User: My nanobody covers a surface of strands, loops and a little helix on a DUF3892 domain-containing protein from Mucilaginibacter.

Target: MAVLRQVSCVTKRNYYFDPHEIIKSFGGEYLGFPWELPDYMVLHYIKTGMEKYYVQYGGRKIKIVVASHNGKEYLKAETDDYSPDTLLALPDCDVLKVVR

Starting nanobody: QVQLVESGGGLVQAGGSLRLSCAASGSNISEYDVGWYRQAPGKQRELVAAILLYLGIGYADSVKGRFTISRDNAKNTVYLQMNSLKPGDTAVYYCNLLRITDDDDNDYWGQGTQVTVSS

The two are predicted to dock like this:
Amino acid sequence: MAVLRQVSCVTKRNYYFDPHEIIKSFGGEYLGFPWELPDYMVLHYIKTGMEKYYVQYGGRKIKIVVASHNGKEYLKAETDDYSPDTLLALPDCDVLKVVR
Amino acid sequence: QVQLVESGGGLVQAGGSLRLSCAASGSNISEYDVGWYRQAPGKQRELVAAILLYLGIGYADSVKGRFTISRDNAKNTVYLQMNSLKPGDTAVYYCNLLRITDDDDNDYWGQGTQVTVSS
């Protein structure tokens, strides 16, 4: 079984052509250590079965899944519709580092 | 049955170095997040360093720049290189393998090795 990781922050691109390209990276804290991975690495680890990722929302673990838009793959919470709104609502990883 | 055996502890003067080893059997360390914890008398056990699969390596602020965690998958062994040791590093050091999945929490510990840093 793939190792399970909580995503608790994202970073966003300053410029994008497609709204589904907004998220640049995914991050969190594991065992008290901050981590951050580019979107394409998270996508790769999900597709190869190396890791699974989730967000905590309303006391529930919601899986992060690969979705497709105009022939391009992107990441969303499993419960999101078209737009990855659950992921976009996460704090920015850079802001979390400053507050800590 | 997974077993972890720590070695390399001992008495050392402040400023000195030690290298801890953790030999694993019964499972491949390459499948786990690996870590070193320590516990001083009367204190809670604290994470010192970890290699997190696909996420990277982390160090506690108190040891950053002085300690280096590493592993040798071929020898199934985890290491902690401890340089510039301070009296505050005195503790029992424990090796840990951790793998949390949808189904299981696999959490294995060694018996510990004593490190004593004299001033």

What holds them together?

Advisor: The structures and outcomes here are all computed, with no affinity measurements behind them. Numbering is sequential along each chain, not an antibody scheme. The binder's CDR2 lies over target Tyr30, Phe33, Trp35 and Glu51, CDR3 follows the target's N-terminal stretch, and CDR1's Asp33 pairs with target Arg5.

User: What does L52I/Y54R do in CDR2?

Advisor: Predicted affinity is higher, making this the incumbent, or best design so far. Binder Arg54 keeps tyrosine's packing against target Tyr45, Met50 and Glu51, adding a salt bridge to Glu51 and a hydrogen bond to Met50's backbone. These plausibly outweigh repulsion from nearby target Arg5, though the edits aren't separated. Binder Ile52 keeps target Tyr30 but loses Phe33.

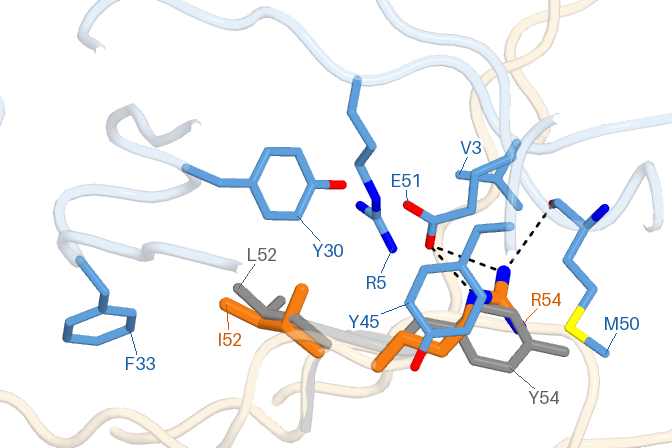
L52I/Y54R near target Tyr30, Met50 and Glu51, with old side chains gray, new ones orange and target residues blue. Throughout, dashed lines are the polar contacts of just the one model drawn; the description keeps to bonds found in a majority of the models.

User: And L53Y/L55Y/T101K?

Advisor: The calculation strongly disfavors it and finds no reliable pose. In the incumbent, binder Leu53 hydrogen-bonds through its backbone to target Arg5, Leu55 rests against Arg5, Trp35 and Leu37, and Thr101 touches Met1. Which replacement is responsible is unclear.

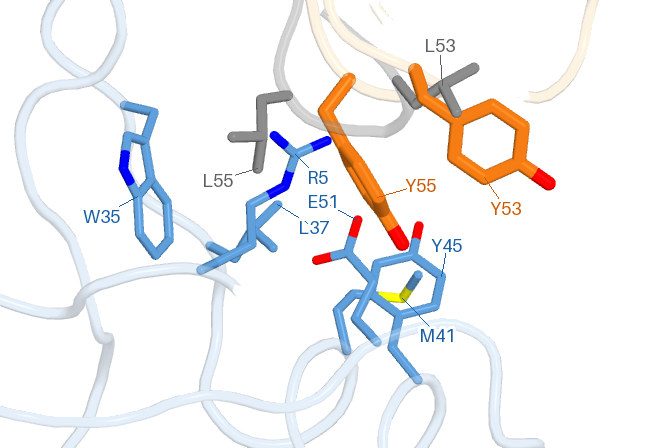
L53Y/L55Y laid onto the earlier pose, near target Arg5, Trp35 and Leu37.

User: What about R54K/G58N?

Advisor: Predicted binding is greatly reduced. Binder Lys54 retains the packing but neither the salt bridge to target Glu51 nor the bond to Met50, suggesting that positive charge alone cannot replace arginine's reach and geometry. Binder Asn58 gains contact with target Phe33, but may share the blame.

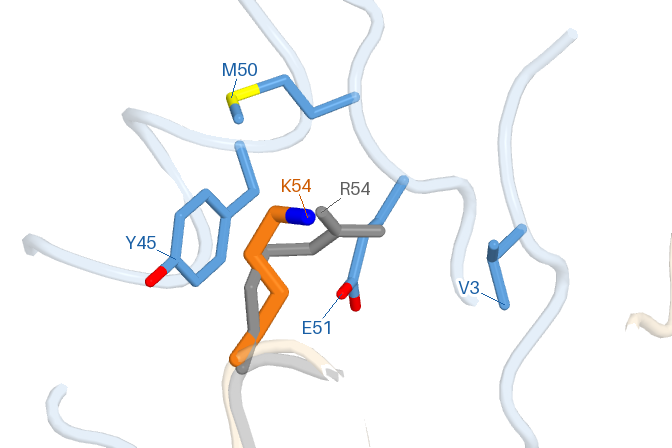
R54K beside target Tyr45, Met50 and Glu51.

User: How does L53I/R54M fare?

Advisor: Predicted affinity is much lower. Binder Ile53 keeps the backbone bond to target Arg5. Met54 packs where arginine did but lacks its polar bonds, a likely cost, and binder Arg99 loses contact with target Val3.

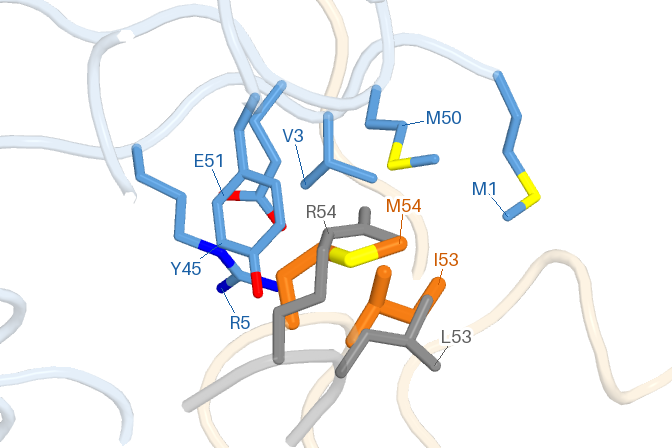
L53I/R54M near target Arg5, Met50 and Glu51.

User: Suppose the step is D33F/R54S/T101V.

Advisor: It is predicted to diminish binding sharply, leaving the pose uncertain. It removes binder Asp33's polar bonds to target Arg5 and Tyr30 along with Arg54's bridge to Glu51, so several losses may combine.

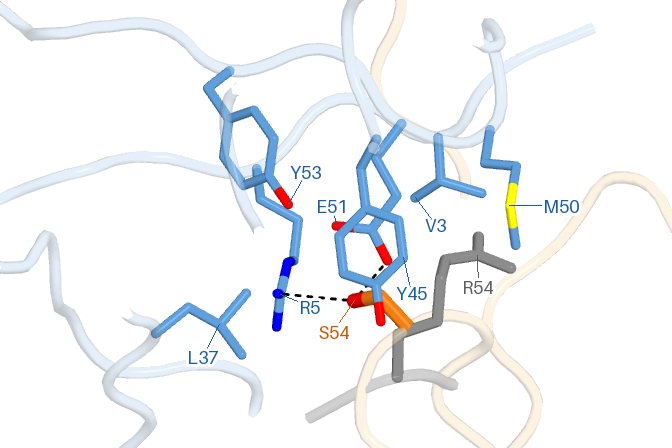
R54S near target Tyr45, Met50 and Glu51.

User: L53V/L55S/R99Y?

Advisor: This is heavily disfavored, with no dependable placement. Serine offers little surface to target Trp35 and Leu37, and the step replaces binder Arg99, which bonds to target Met1's backbone and touches Val3. Either could matter.

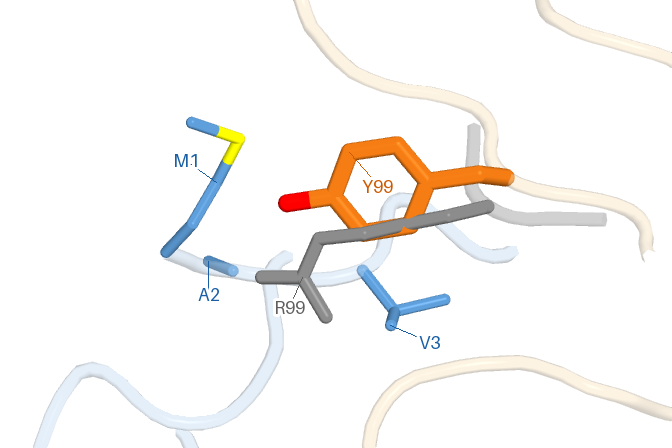
R99Y beside target Met1, Ala2 and Val3.

User: What happens with L53Q/R54K/L55F?

Advisor: Predicted binding is far weaker, and the model cannot settle on a complex. Lysine at binder position 54 has already failed to bridge to target Glu51, making it a suspect, but the other edits aren't cleared.

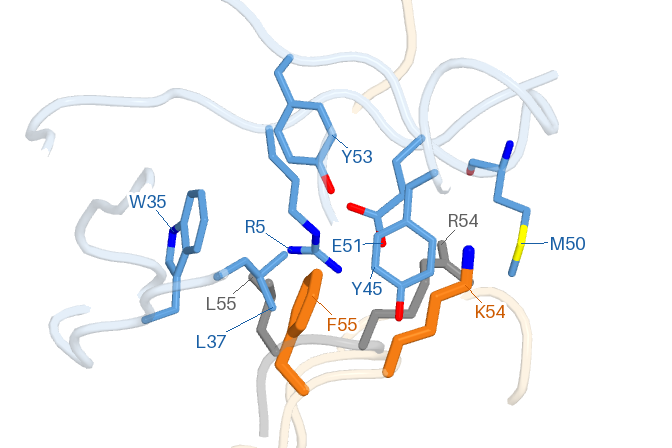
R54K/L55F near target Trp35, Leu37 and Glu51.

User: And L55F/Y59F?

Advisor: Predicted binding is essentially unchanged, so the incumbent stays. Binder Phe55 meets target Arg5, Trp35 and Leu37 just as leucine does, while position 59 only grazes target Phe33 either way. The patch seems to accept either hydrophobic side chain.

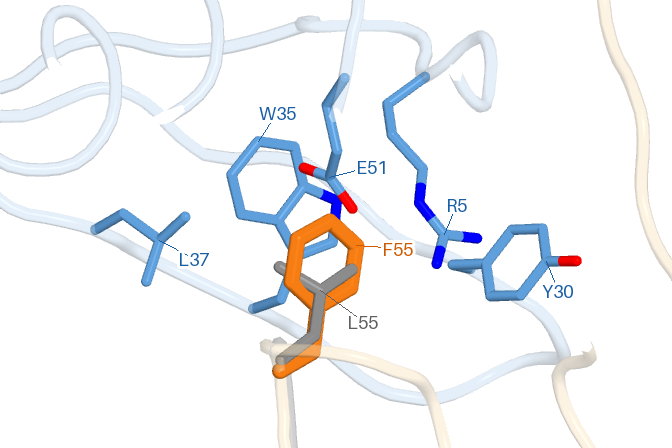
L55F against target Arg5, Trp35 and Leu37.

User: What about D102E/D104G in CDR3?

Advisor: The calculation favors it, and both edits carry forward. Binder Asp102 pairs only with target Lys52, whereas Glu102, one carbon longer, bridges to Lys52 and Lys63. That is the likeliest explanation. Position 104 has no lasting target contact before or after, though glycine could affect the loop.

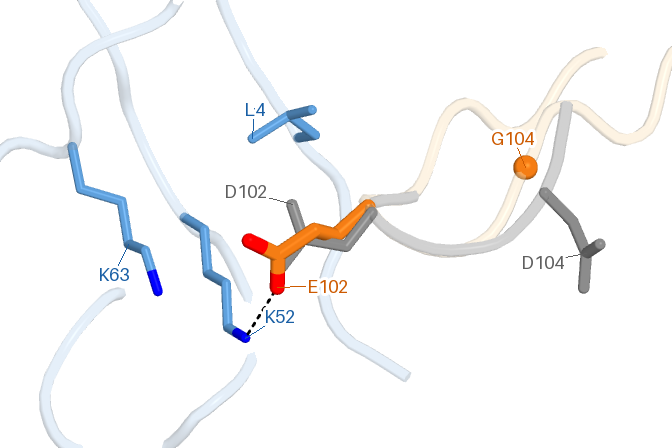
D102E/D104G with target Leu4, Lys52 and Lys63.

User: R54G/R99E?

Advisor: Predicted affinity is far lower, without a trustworthy pose. Glycine leaves no side chain for target Tyr45, Met50 and Glu51, and glutamate cannot donate a side-chain hydrogen bond to target Met1's backbone as arginine can.

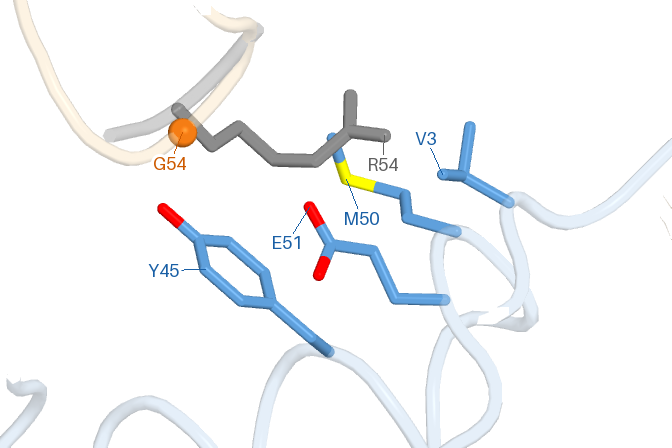
R54G near target Tyr45, Met50 and Glu51.

User: How about R54Y/L55N/G58S?

Advisor: Predicted binding is severely reduced, and the binder's position is unresolved. Tyrosine gives up the salt bridge to target Glu51, while small, polar asparagine probably suits target Trp35 and Leu37 poorly.

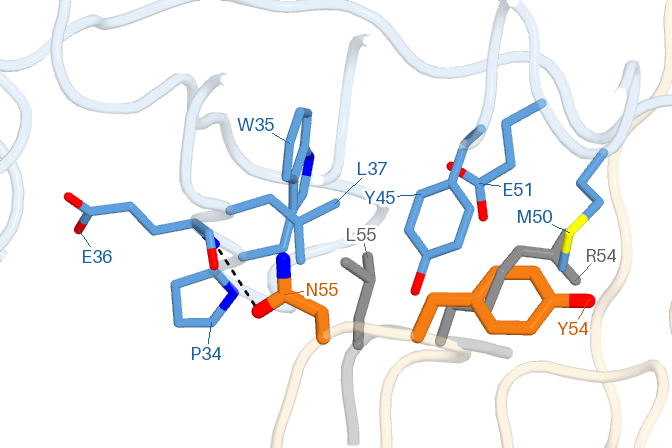
R54Y/L55N near target Trp35, Leu37 and Glu51.

User: What does I29V/L53P/G58F do?

Advisor: It is predicted to boost binding and becomes the incumbent. Binder Phe58 packs against target Phe33, which glycine scarcely reaches. Pro53 loses the backbone bond to target Arg5, Ile52 loses contact with target Leu31, and CDR1's position 29 stays off the interface. The aromatic contact may drive the gain, or proline may stiffen CDR2; neither is isolated.

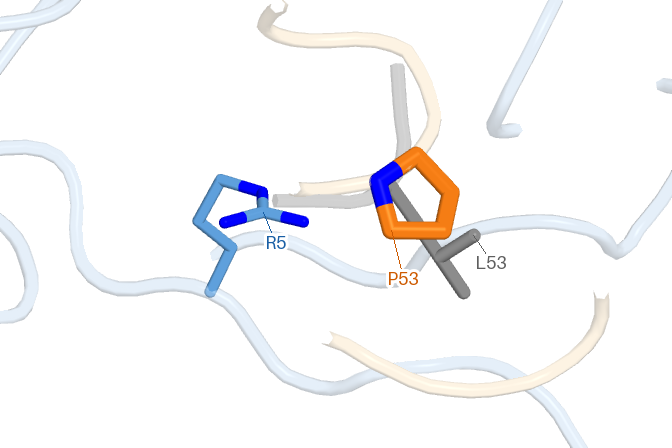
L53P beside target Arg5.

User: And L55E/L98Y?

Advisor: The calculation strongly disfavors it. The binder shifts to a different pose, with Glu55 off target Trp35 and Leu37. Binder Tyr98, replacing a leucine that brushes target Tyr30 and Leu31, meets Ile62, Lys63, Glu78 and Thr79 instead. Those new contacts apparently cannot replace the original fit.

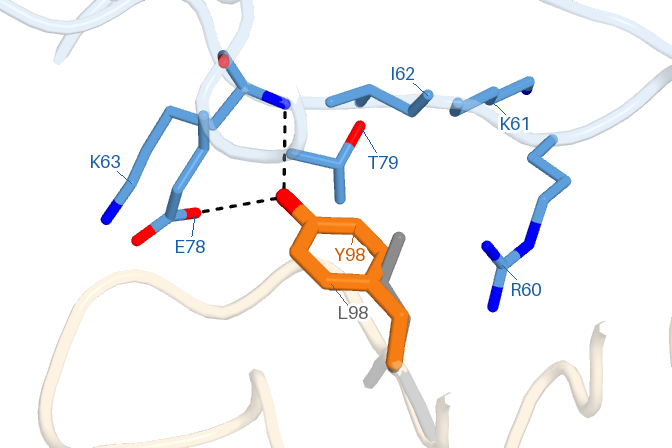
L98Y near target Ile62, Lys63 and Glu78, with the old binder laid onto the new pose.

User: R54Y/L55K?

Advisor: Predicted affinity is lower. Binder Tyr54 keeps the packing, and Lys55 takes over the salt bridge to target Glu51, bonds to target Tyr53 and still lies against Trp35 and Leu37. Binder Asp33 also regains its bridge to target Arg5. These may soften the loss of arginine, although lysine too sits near Arg5's like charge.

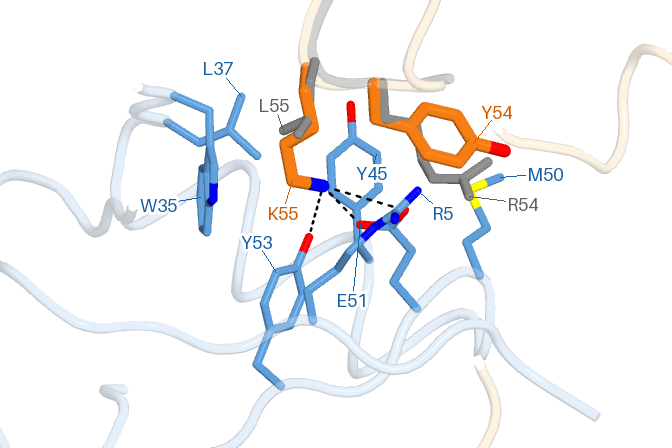
R54Y/L55K among target Arg5, Trp35, Glu51 and Tyr53.

User: What about P53R/R54T/F58Y?

Advisor: It is predicted to diminish binding greatly. Binder Thr54 hydrogen-bonds to target Arg5 and Glu51 but loses the salt bridge and the Met50 packing. Arg53 hardly engages the target, so moving arginine over seems no substitute. Binder Tyr58 keeps contact with target Phe33.

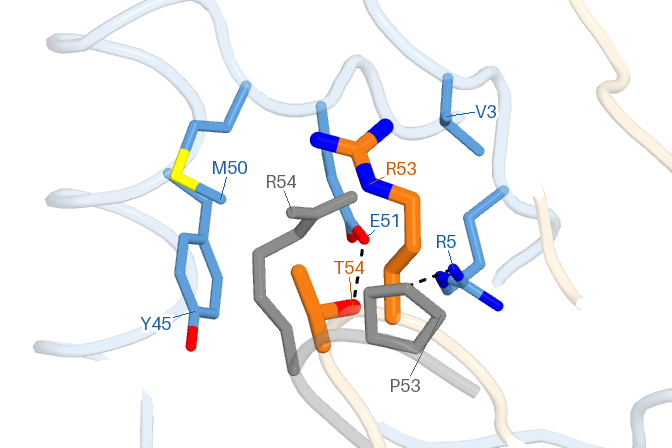
P53R/R54T near target Arg5, Met50 and Glu51.

User: And I52L/L98E?

Advisor: Predicted binding is much reduced. Binder Leu52 still meets target Tyr30, but Asp33 and Ile100 lose it, despite new bonds to target Arg5. Glu98 makes no steady contact; a charge near target Tyr30 and Leu31 may unsettle that region, though leucine's role isn't separated.

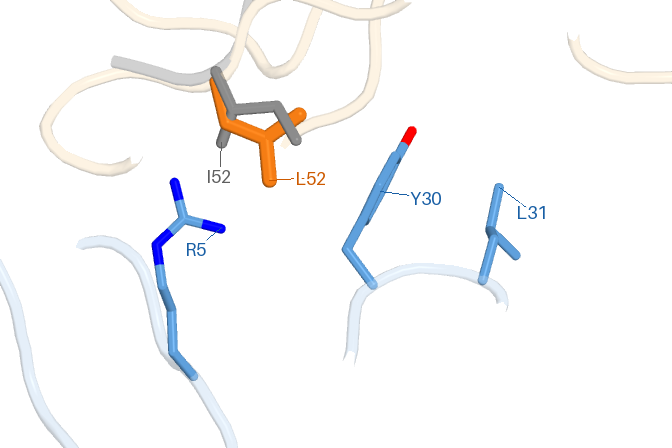
I52L beside target Arg5, Tyr30 and Leu31.

User: How does L55D/F58T/I100V fare?

Advisor: Predicted affinity is far lower. Binder Val100 preserves the backbone bond with target Leu4 and the Tyr30 packing. But Asp55 leaves target Arg5, Trp35 and Leu37, and Thr58 leaves Phe33, so lost hydrophobic coverage is the probable cause.

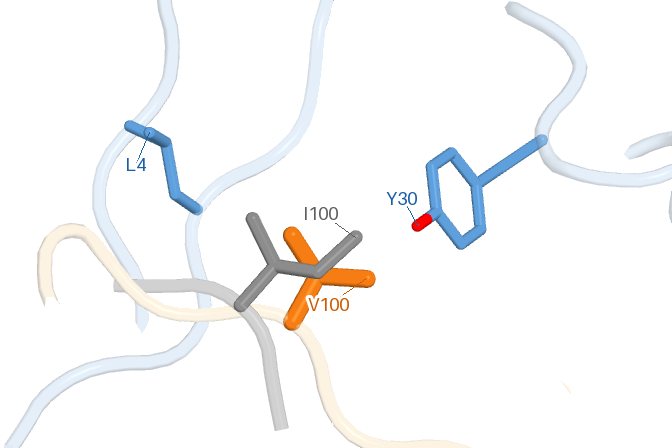
I100V beside target Leu4 and Tyr30.

User: Which design comes out best?

Advisor: The one carrying I29V/L52I/L53P/Y54R/G58F/D102E/D104G, with a confidently modelled interface and predicted affinity far higher than at the start.

Its sequence: QVQLVESGGGLVQAGGSLRLSCAASGSNVSEYDVGWYRQAPGKQRELVAAIIPRLGIFYADSVKGRFTISRDNAKNTVYLQMNSLKPGDTAVYYCNLLRITEDGDNDYWGQGTQVTVSS

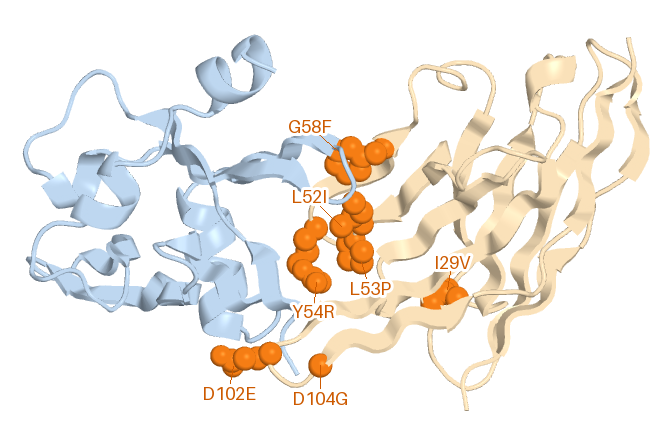
The final complex, with the target pale blue, the binder pale orange and side chains changed from the start as orange spheres.

User: So what does this target want?

Advisor: The predictions favor arginine at binder position 54, packing along target Tyr45 and Met50 while pairing with Glu51. They favor leucine or phenylalanine at 55 for target Trp35 and Leu37, phenylalanine at 58 for Phe33, and glutamate at 102 for Lys52 and Lys63. Binder Asp33, Ile52 and Ile100 surround target Tyr30, framework Leu47 covers Leu31 and Phe33, and Arg99 and Ile100 hydrogen-bond to the target's N-terminal backbone.

Steps that replace Arg54, put small polar or acidic residues at 55, or replace Leu98 or Arg99 are all disfavored. Since edits always come in groups, these are patterns in the predictions rather than isolated effects.